Designing an antibody against a hydrogenase maturation protease

The starting design is an antibody Fv, a pair of heavy and light variable domains, set against helices and loops of a hydrogenase maturation protease from Synechococcaceae. Every complex described here is a model, and every binding outcome is a prediction drawn from such models, not a measurement.

Target sequence: MTAVVIGFGNRLRRDDGAGQRLAEWLARRRRPGLVVRACHQLTPELVALLPAASRVLFIDASLALARPQLQPLLATPPSAAEPFSHALTPQQLLALAEQLLGAKPAAWQLLIPAHHLQLGEGLSPATAAACRAAWPLLRHWLKGDA

Starting design: VH: QVQLTESGPGLVAPSQSLSITCTVSGFSLSSYEVHWVRQPPGKGLEWLVVIEPDGDTYYNSALKSRLSISKDNSKSQVFLKMNSLQTDDTAMYYCARDYTLTYWGQGTTLTVSS VL: DIELTQSPATLSVTPGDSVSLSCRASQSVVVTLHWYQQKSHESPRLLIKYIKLRESGIPSRFSGSGSGTDFTLSINSVETEDFGMYFCQQSLGGTGTFGGGTKLEIK

Predicted starting complex, target first:
């Protein structure tokens, strides 16, 4: 079973880098059957990872949360007013992968509370704590019912 | 309604510098990138540069030393500047939006001639 | 930089013929290959995005196919309004390289 984890966000805007940080942590564990990507933003070429995947997890920062959340995702096609762009949402990337490649992995997102998004590197203490609290959710997702 | 409109000087002498403006409406430059593309008379399309919502820029490597792009979000304007103009810079200059180049302006002609 | 090579340079046909236009990339563009039509004295018009997705309002006689480095635009039963220039373009990684174009002209 092949699983894909994509952590994304802007590392130069403090807590917006949380998704990448968790993805890097996970990548160092070198788990068999897991593909991990840490990237600044989601671009259309990432669809190439999805045909071989049974499951995909997107890790992202979110301002509107008190606690880390793991939740399912569905594809959301772009409208005529909001066409595909260079930077995609997870739902748009899923829609593009389905339309172009027929790929329909079971998709989830892991949202990390963000508190500080000003220019700068490094997570705030609150978001760093949220990343640690998110690790059990990530581990649960990794165990899924293969 | 998405619109892009190019304006420029029309005729410029060789070795001079150029500024062409793309004025946009129907969308915000803080949300969408803008591309510049040119087309010499009777020839194909040449992509020049893009400026992203956050101000990051990517240039055609062959022309990078002579080009710069900037914008003013509050005026809905994108500016293309080109130095050291030569006669082979004579072309129609377009601005466009989306990486799929969905929306195009009608273009402005630049002629470089002494 | 990624180069796109279009062939043939010119294609002379009679209305009603079916044609295929080729675009080859010097390295894989994954899925980020798009097709444009340009008629005389007009701005380019997006036909096909991401290899095979027709833009809204484009007739079904236009279709795209291919993968990786080899791409084809097909026109089933050419109409008189279809004569003009056709360009492919790639946008991998935020860049925007065009092919040299194919002129579709009346025989």

Numbering runs sequentially along each chain, and residues marked heavy or light belong to the antibody. Light Tyr50, Val31, Lys52 and Leu53 cover a largely hydrophobic patch formed by target Pro44, Val47, Phe84, Leu96, Gln99 and Leu100, while light Val30 and Leu92 rest against target Glu45. Heavy Tyr32 hydrogen-bonds to the backbone of target Ala81, and heavy Tyr99 leans on target His86. Each mutant is compared with the parent sequence, the best design up to that point.

1. Q: Light Leu92 rests against target Glu45. Does swapping leucine 92 to serine bring about stronger predicted binding than that of the parent sequence?

A: No, predicted binding weakens, and the starting design stays. The mutant has no reliable modeled placement. Serine may be too short to cover the hydrocarbon stem of the glutamate.

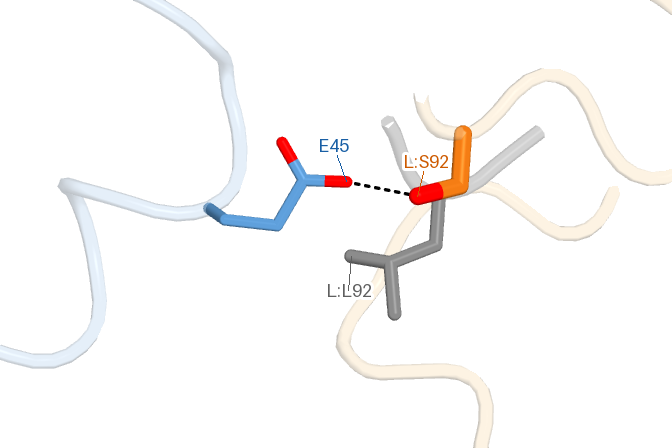
Light leucine 92 to serine beside target Glu45, with the old side chain gray, the new one orange and target residues blue. The close-ups each come from a single predicted structure, whose polar contacts are dashed; the text follows the consensus of the predictions, so the two can differ.

2. Q: Light Tyr50 contacts target Pro44, Phe84, Leu96 and Leu100, and light Gly93 grazes target Glu45 and His86. How does light tyrosine 50 to threonine, with light glycine 93 to threonine, rate as a modification?

A: Very harmful to predicted binding, most likely, so neither swap is kept. The model cannot settle on a pose. Losing a broad ring from the hydrophobic patch is a plausible cause, though the other swap may contribute.

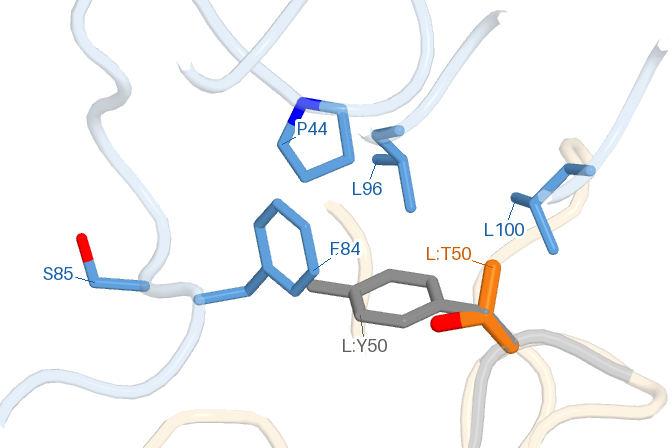
Light tyrosine 50 to threonine, laid onto the parent's pose, with target Pro44, Phe84, Leu96 and Leu100.

3. Q: Heavy Tyr103 brushes target Ala80, and light Tyr50 sits on the hydrophobic patch. Does heavy tyrosine 103 to phenylalanine, with light tyrosine 50 to phenylalanine, sacrifice binding strength?

A: No, predicted strength improves greatly, and this mutant becomes the parent sequence. Light Phe50 keeps the same partners, while heavy Phe103 makes no lasting contact. Heavy Glu33 and Glu52 gain hydrogen bonds to target His86, at its backbone and side chain respectively. Removing a hydroxyl may suit the greasy patch, but this pair alone cannot show which swap matters.

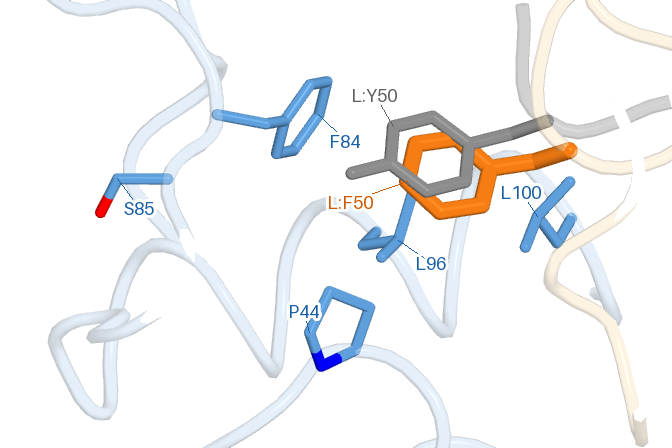
Light tyrosine 50 to phenylalanine among target Pro44, Phe84, Leu96 and Leu100.

4. Q: Light Val31 touches target Val47 and Leu100, and light Leu92 touches target Glu45. Does light valine 31 to tyrosine, with light leucine 92 to alanine, bring about stronger binding?

A: No, predicted binding weakens sharply, and the parent sequence stands. No dependable pose emerges. Tyrosine may crowd a space that fits valine, while alanine, like serine before it, probably covers too little of Glu45.

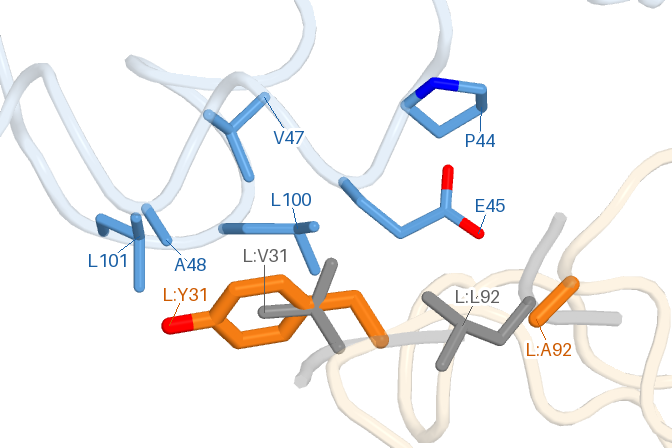
Light valine 31 to tyrosine and leucine 92 to alanine, near target Glu45, Val47 and Leu100.

5. Q: Heavy Glu52 hydrogen-bonds to and lies against target His86, which light Gly94 only skims. How does heavy glutamate 52 to glycine, with light glycine 94 to asparagine, rate?

A: Beneficial to predicted binding, most likely, and both swaps carry forward. Heavy Gly52 has no steady partner, light Asn94 lightly touches target Gln41 and His86, and heavy Tyr32 loses its bond to target Ala81. These contacts do not readily explain the gain.

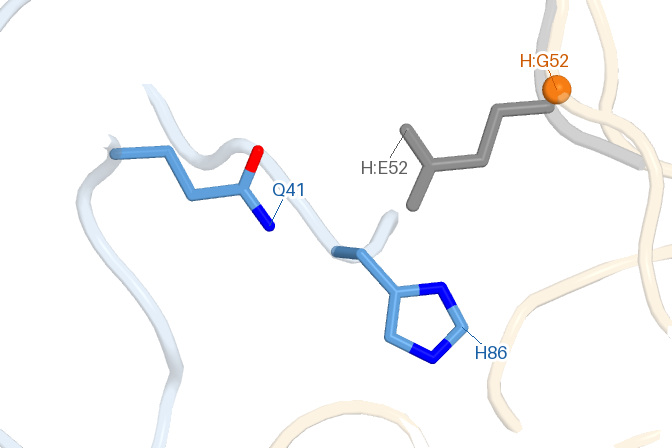
Heavy glutamate 52 to glycine, with target Gln41 and His86.

6. Q: Light Thr32 lies against target Glu45, and light Asn94 grazes target Gln41 and His86. Does light threonine 32 to valine, with light asparagine 94 to glycine, sacrifice binding strength?

A: Yes, predicted strength is sacrificed, so both swaps are dropped. Light Val32 contacts target Pro44 instead of Glu45, and light Gly94 makes a backbone hydrogen bond to target His86. Threonine's hydroxyl may suit the acidic neighbor better than a methyl does, though losing the asparagine could also matter.

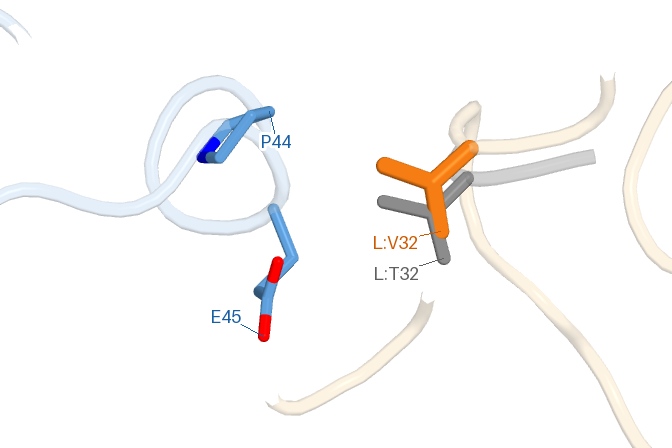
Light threonine 32 to valine beside target Pro44 and Glu45.

7. Q: Light Phe50 covers the hydrophobic patch, and the backbone of light Gly93 now hydrogen-bonds to target Glu45. Does light phenylalanine 50 to tyrosine, with light glycine 93 to glutamate, bring about stronger binding?

A: No, predicted binding is much weaker, and the parent sequence is retained. Light Tyr50 misses target Phe84, and heavy Tyr32 loses its contact with target Pro83. Light Glu93 keeps the backbone bond but puts a negative charge close to Glu45, so repulsion is probably part of the cost.

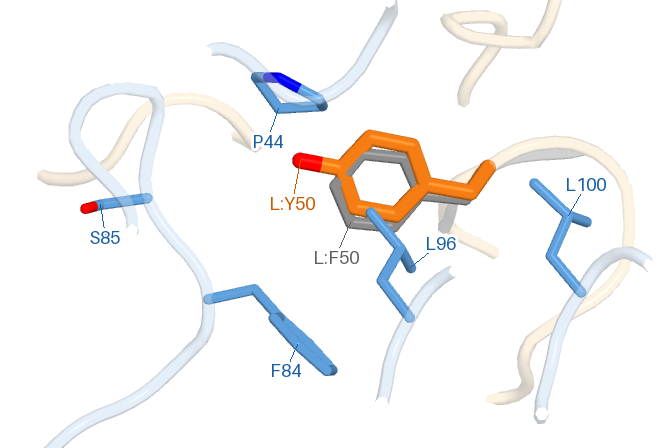
Light phenylalanine 50 to tyrosine near target Pro44, Phe84, Leu96 and Leu100.

8. Q: Heavy Val50 just reaches target His86, and heavy Arg97 has no consistent target partner. How does heavy valine 50 to leucine, with heavy arginine 97 to isoleucine, rate?

A: Harmful to predicted binding, most likely, and neither is adopted. The new side chains touch the target no more than the old ones. Heavy Phe27 gains contact with target Pro83 and heavy Asp98 hydrogen-bonds to the backbone of target Phe84, while light Val30 leaves target Glu45. The contacts offer no clear reason, though either swap might alter how the heavy loops are supported.

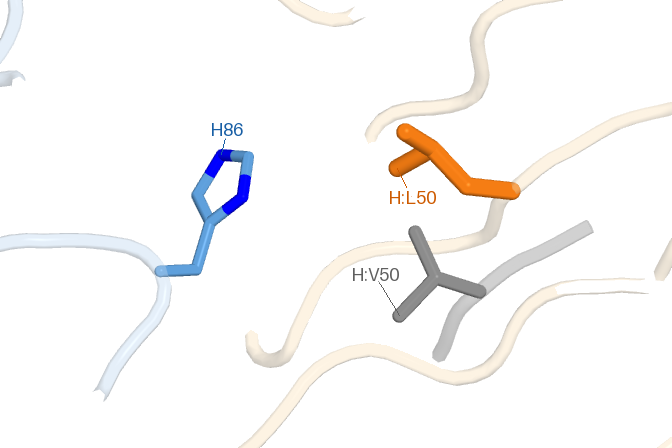
Heavy valine 50 to leucine beside target His86.

9. Q: Light Phe50 contacts target Pro44, Phe84, Leu96 and Leu100. Does phenylalanine 50 to tyrosine, on its own, sacrifice binding strength?

A: Yes, predicted strength falls, so phenylalanine stays. Tyrosine reaches the same residues, which points to its hydroxyl: a polar group is costly to bury without a hydrogen-bond partner. This suggests that light Phe50 contributes to the gain in mutant 3, and that light Glu93 deepens the loss in mutant 7.

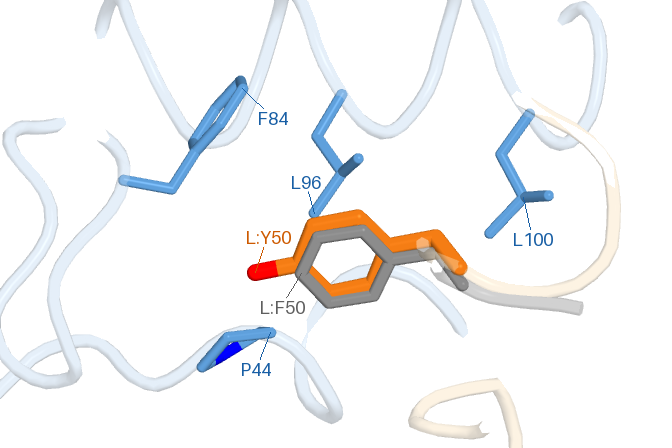
Light phenylalanine 50 to tyrosine against target Pro44, Phe84, Leu96 and Leu100.

10. Q: Heavy Asp98 touches target Pro83, and heavy Tyr99 lies across target Pro44, Ser85 and His86. Does heavy aspartate 98 to isoleucine, with heavy tyrosine 99 to glutamate, bring about stronger binding?

A: No, predicted binding drops steeply, and the parent sequence is unchanged. Heavy Ile98 makes no stable contact, and heavy Glu99 only grazes Ser85 and His86. The antibody shifts, separating light Phe50 from target Phe84 and breaking the bond from light Gly93 to target Glu45. This heavy loop seems to anchor the pose, perhaps through the tyrosine ring.

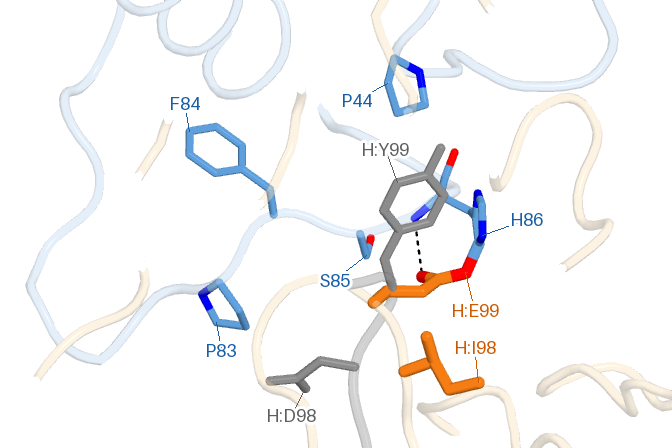
Heavy tyrosine 99 to glutamate and aspartate 98 to isoleucine, with target Pro44, Pro83, Ser85 and His86.

11. Q: Light Thr32 sits against target Glu45. How does threonine 32 to isoleucine rate?

A: Harmful to predicted binding, most likely, so threonine remains. Light Ile32 touches both target Pro44 and Glu45, but light Val31 loses target Val47. Together with the valine mutant, this suggests that a small polar side chain fits here better than a purely hydrophobic one.

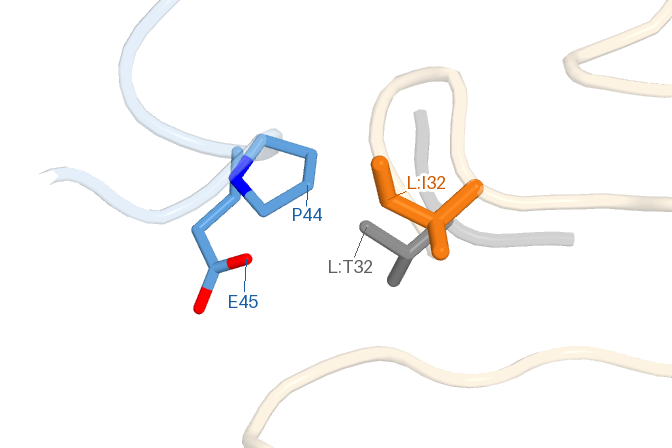
Light threonine 32 to isoleucine beside target Pro44 and Glu45.

12. Q: Light Leu92 rests on target Glu45, and light Gly93 bonds to it through the backbone. Does light leucine 92 to isoleucine, with light glycine 93 to tyrosine, sacrifice binding strength?

A: No, predicted strength is roughly preserved, but without a gain the parent sequence stays. Both new side chains lie against Glu45, the backbone bond survives, and heavy Tyr58 gains a hydrogen bond to target Gln41. Isoleucine probably supplies the same bulk as leucine, and position 93 evidently has room for a ring.

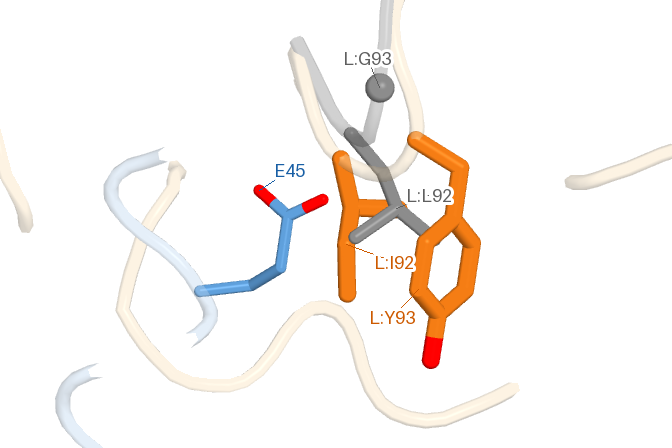
Light glycine 93 to tyrosine and leucine 92 to isoleucine around target Glu45.

13. Q: Light Phe50 sits on the hydrophobic patch, and the light Gly93 backbone holds target Glu45. Does light phenylalanine 50 to tyrosine, with light glycine 93 to asparagine, bring about stronger binding?

A: No, predicted binding weakens, and the pair is set aside. Both positions keep their contacts. The result resembles that of the tyrosine alone, so the neutral asparagine appears to cost less than glutamate does.

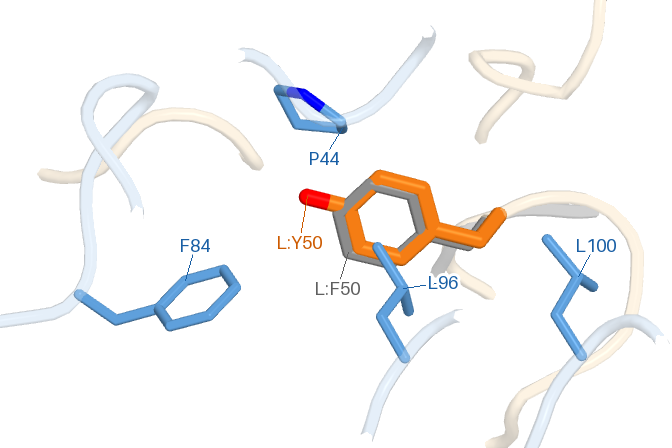
Light phenylalanine 50 to tyrosine with target Pro44, Phe84, Leu96 and Leu100.

14. Q: Heavy Tyr32 leans on target Pro83. How does tyrosine 32 to glycine rate?

A: Beneficial to predicted binding, most likely, and this mutant becomes the parent sequence. Heavy Gly32 hardly reaches Pro83, but heavy Arg97 now rests on it, and heavy Glu33 and Pro53 meet target Ser85. Removing the ring probably lets the neighboring residues settle closer to this target loop.

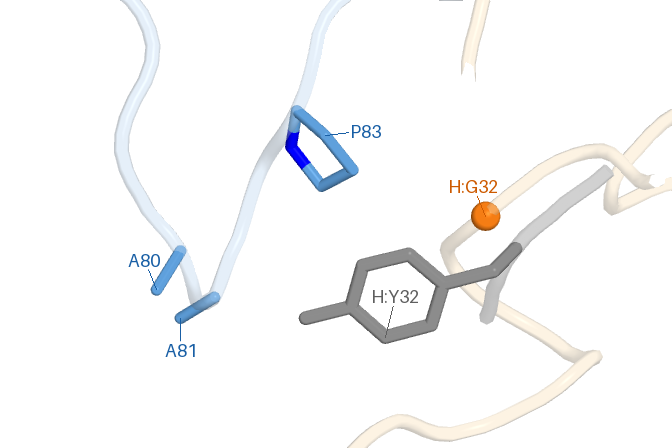
Heavy tyrosine 32 to glycine near target Ala80, Ala81 and Pro83.

15. Q: Light Leu92 still lies against target Glu45. Does leucine 92 to histidine sacrifice binding strength?

A: No, predicted strength is about the same, and leucine is kept. Light His92 covers Glu45 and adds a hydrogen bond to it, while light Asn94 loses one that it makes to target Gln41 in the parent sequence. The two may offset each other. Across the mutants at this position, size seems to matter more than polarity.

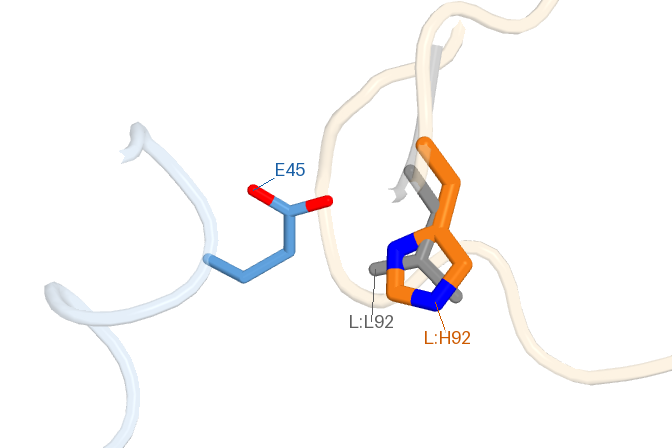
Light leucine 92 to histidine beside target Glu45.

16. Q: Heavy Tyr99 contacts target Pro44, Phe84, Ser85 and His86, with a backbone-to-backbone hydrogen bond to Phe84, and light Phe50 covers the hydrophobic patch. Does heavy tyrosine 99 to phenylalanine, with light phenylalanine 50 to tyrosine, bring about stronger binding?

A: No, predicted binding weakens greatly, and the parent sequence holds. Both rings lose Phe84, and the backbone bond disappears. The loss exceeds that of light Tyr50 alone in an earlier parent, hinting that the hydroxyl of heavy Tyr99 helps seat its loop, although that swap is never tested alone.

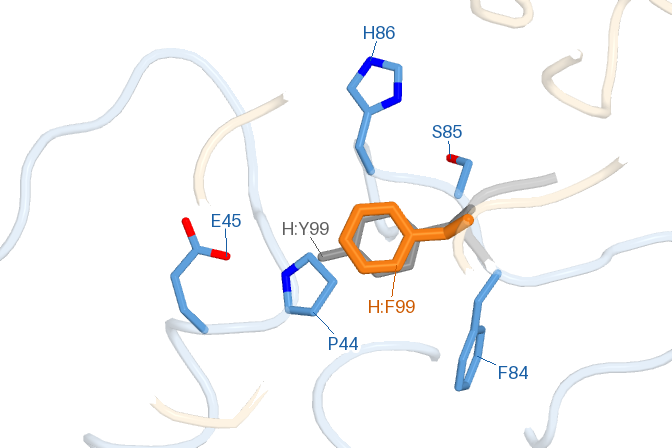
Heavy tyrosine 99 to phenylalanine among target Pro44, Phe84, Ser85 and His86.

The best design overall is mutant 14, which carries heavy Gly32, Gly52 and Phe103 with light Phe50 and Asn94. It is predicted to bind far better than the starting design, and its interface is modeled with confidence.

Final design: VH: QVQLTESGPGLVAPSQSLSITCTVSGFSLSSGEVHWVRQPPGKGLEWLVVIGPDGDTYYNSALKSRLSISKDNSKSQVFLKMNSLQTDDTAMYYCARDYTLTFWGQGTTLTVSS VL: DIELTQSPATLSVTPGDSVSLSCRASQSVVVTLHWYQQKSHESPRLLIKFIKLRESGIPSRFSGSGSGTDFTLSINSVETEDFGMYFCQQSLGNTGTFGGGTKLEIK

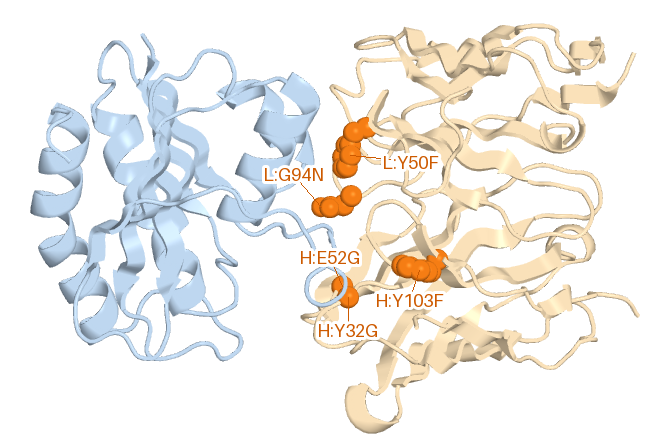
The whole final complex, with the target pale blue, the antibody pale orange and side chains that differ from the start as orange spheres.

On the target's hydrophobic patch of Pro44, Phe84, Leu96 and Leu100, the predictions favor a plain aromatic ring, phenylalanine at light 50. Light Val31, Lys52 and Leu53 surround target Leu100, with the lysine bonding to its backbone. Around target Glu45, they favor threonine at light 32, a leucine-sized side chain at light 92 and a backbone hydrogen bond from light 93.

Along the target loop from Pro83 to His86, the predictions favor tyrosine at heavy 99 and glycine at heavy 32, which seems to make room for heavy Glu33, Pro53 and Arg97. Heavy Glu33 hydrogen-bonds to target His86, and heavy Tyr58 and light Asn94 to target Gln41. Heavy Gly52 and light Asn94 are supported only as a pair.

The predictions argue against a hydroxyl at light 50, a small side chain at light 92 and a purely hydrophobic one at light 32. On evidence from paired swaps, they also disfavor a small residue at light 50, a bulky one at light 31, a negative charge at light 93 and replacing heavy Tyr99.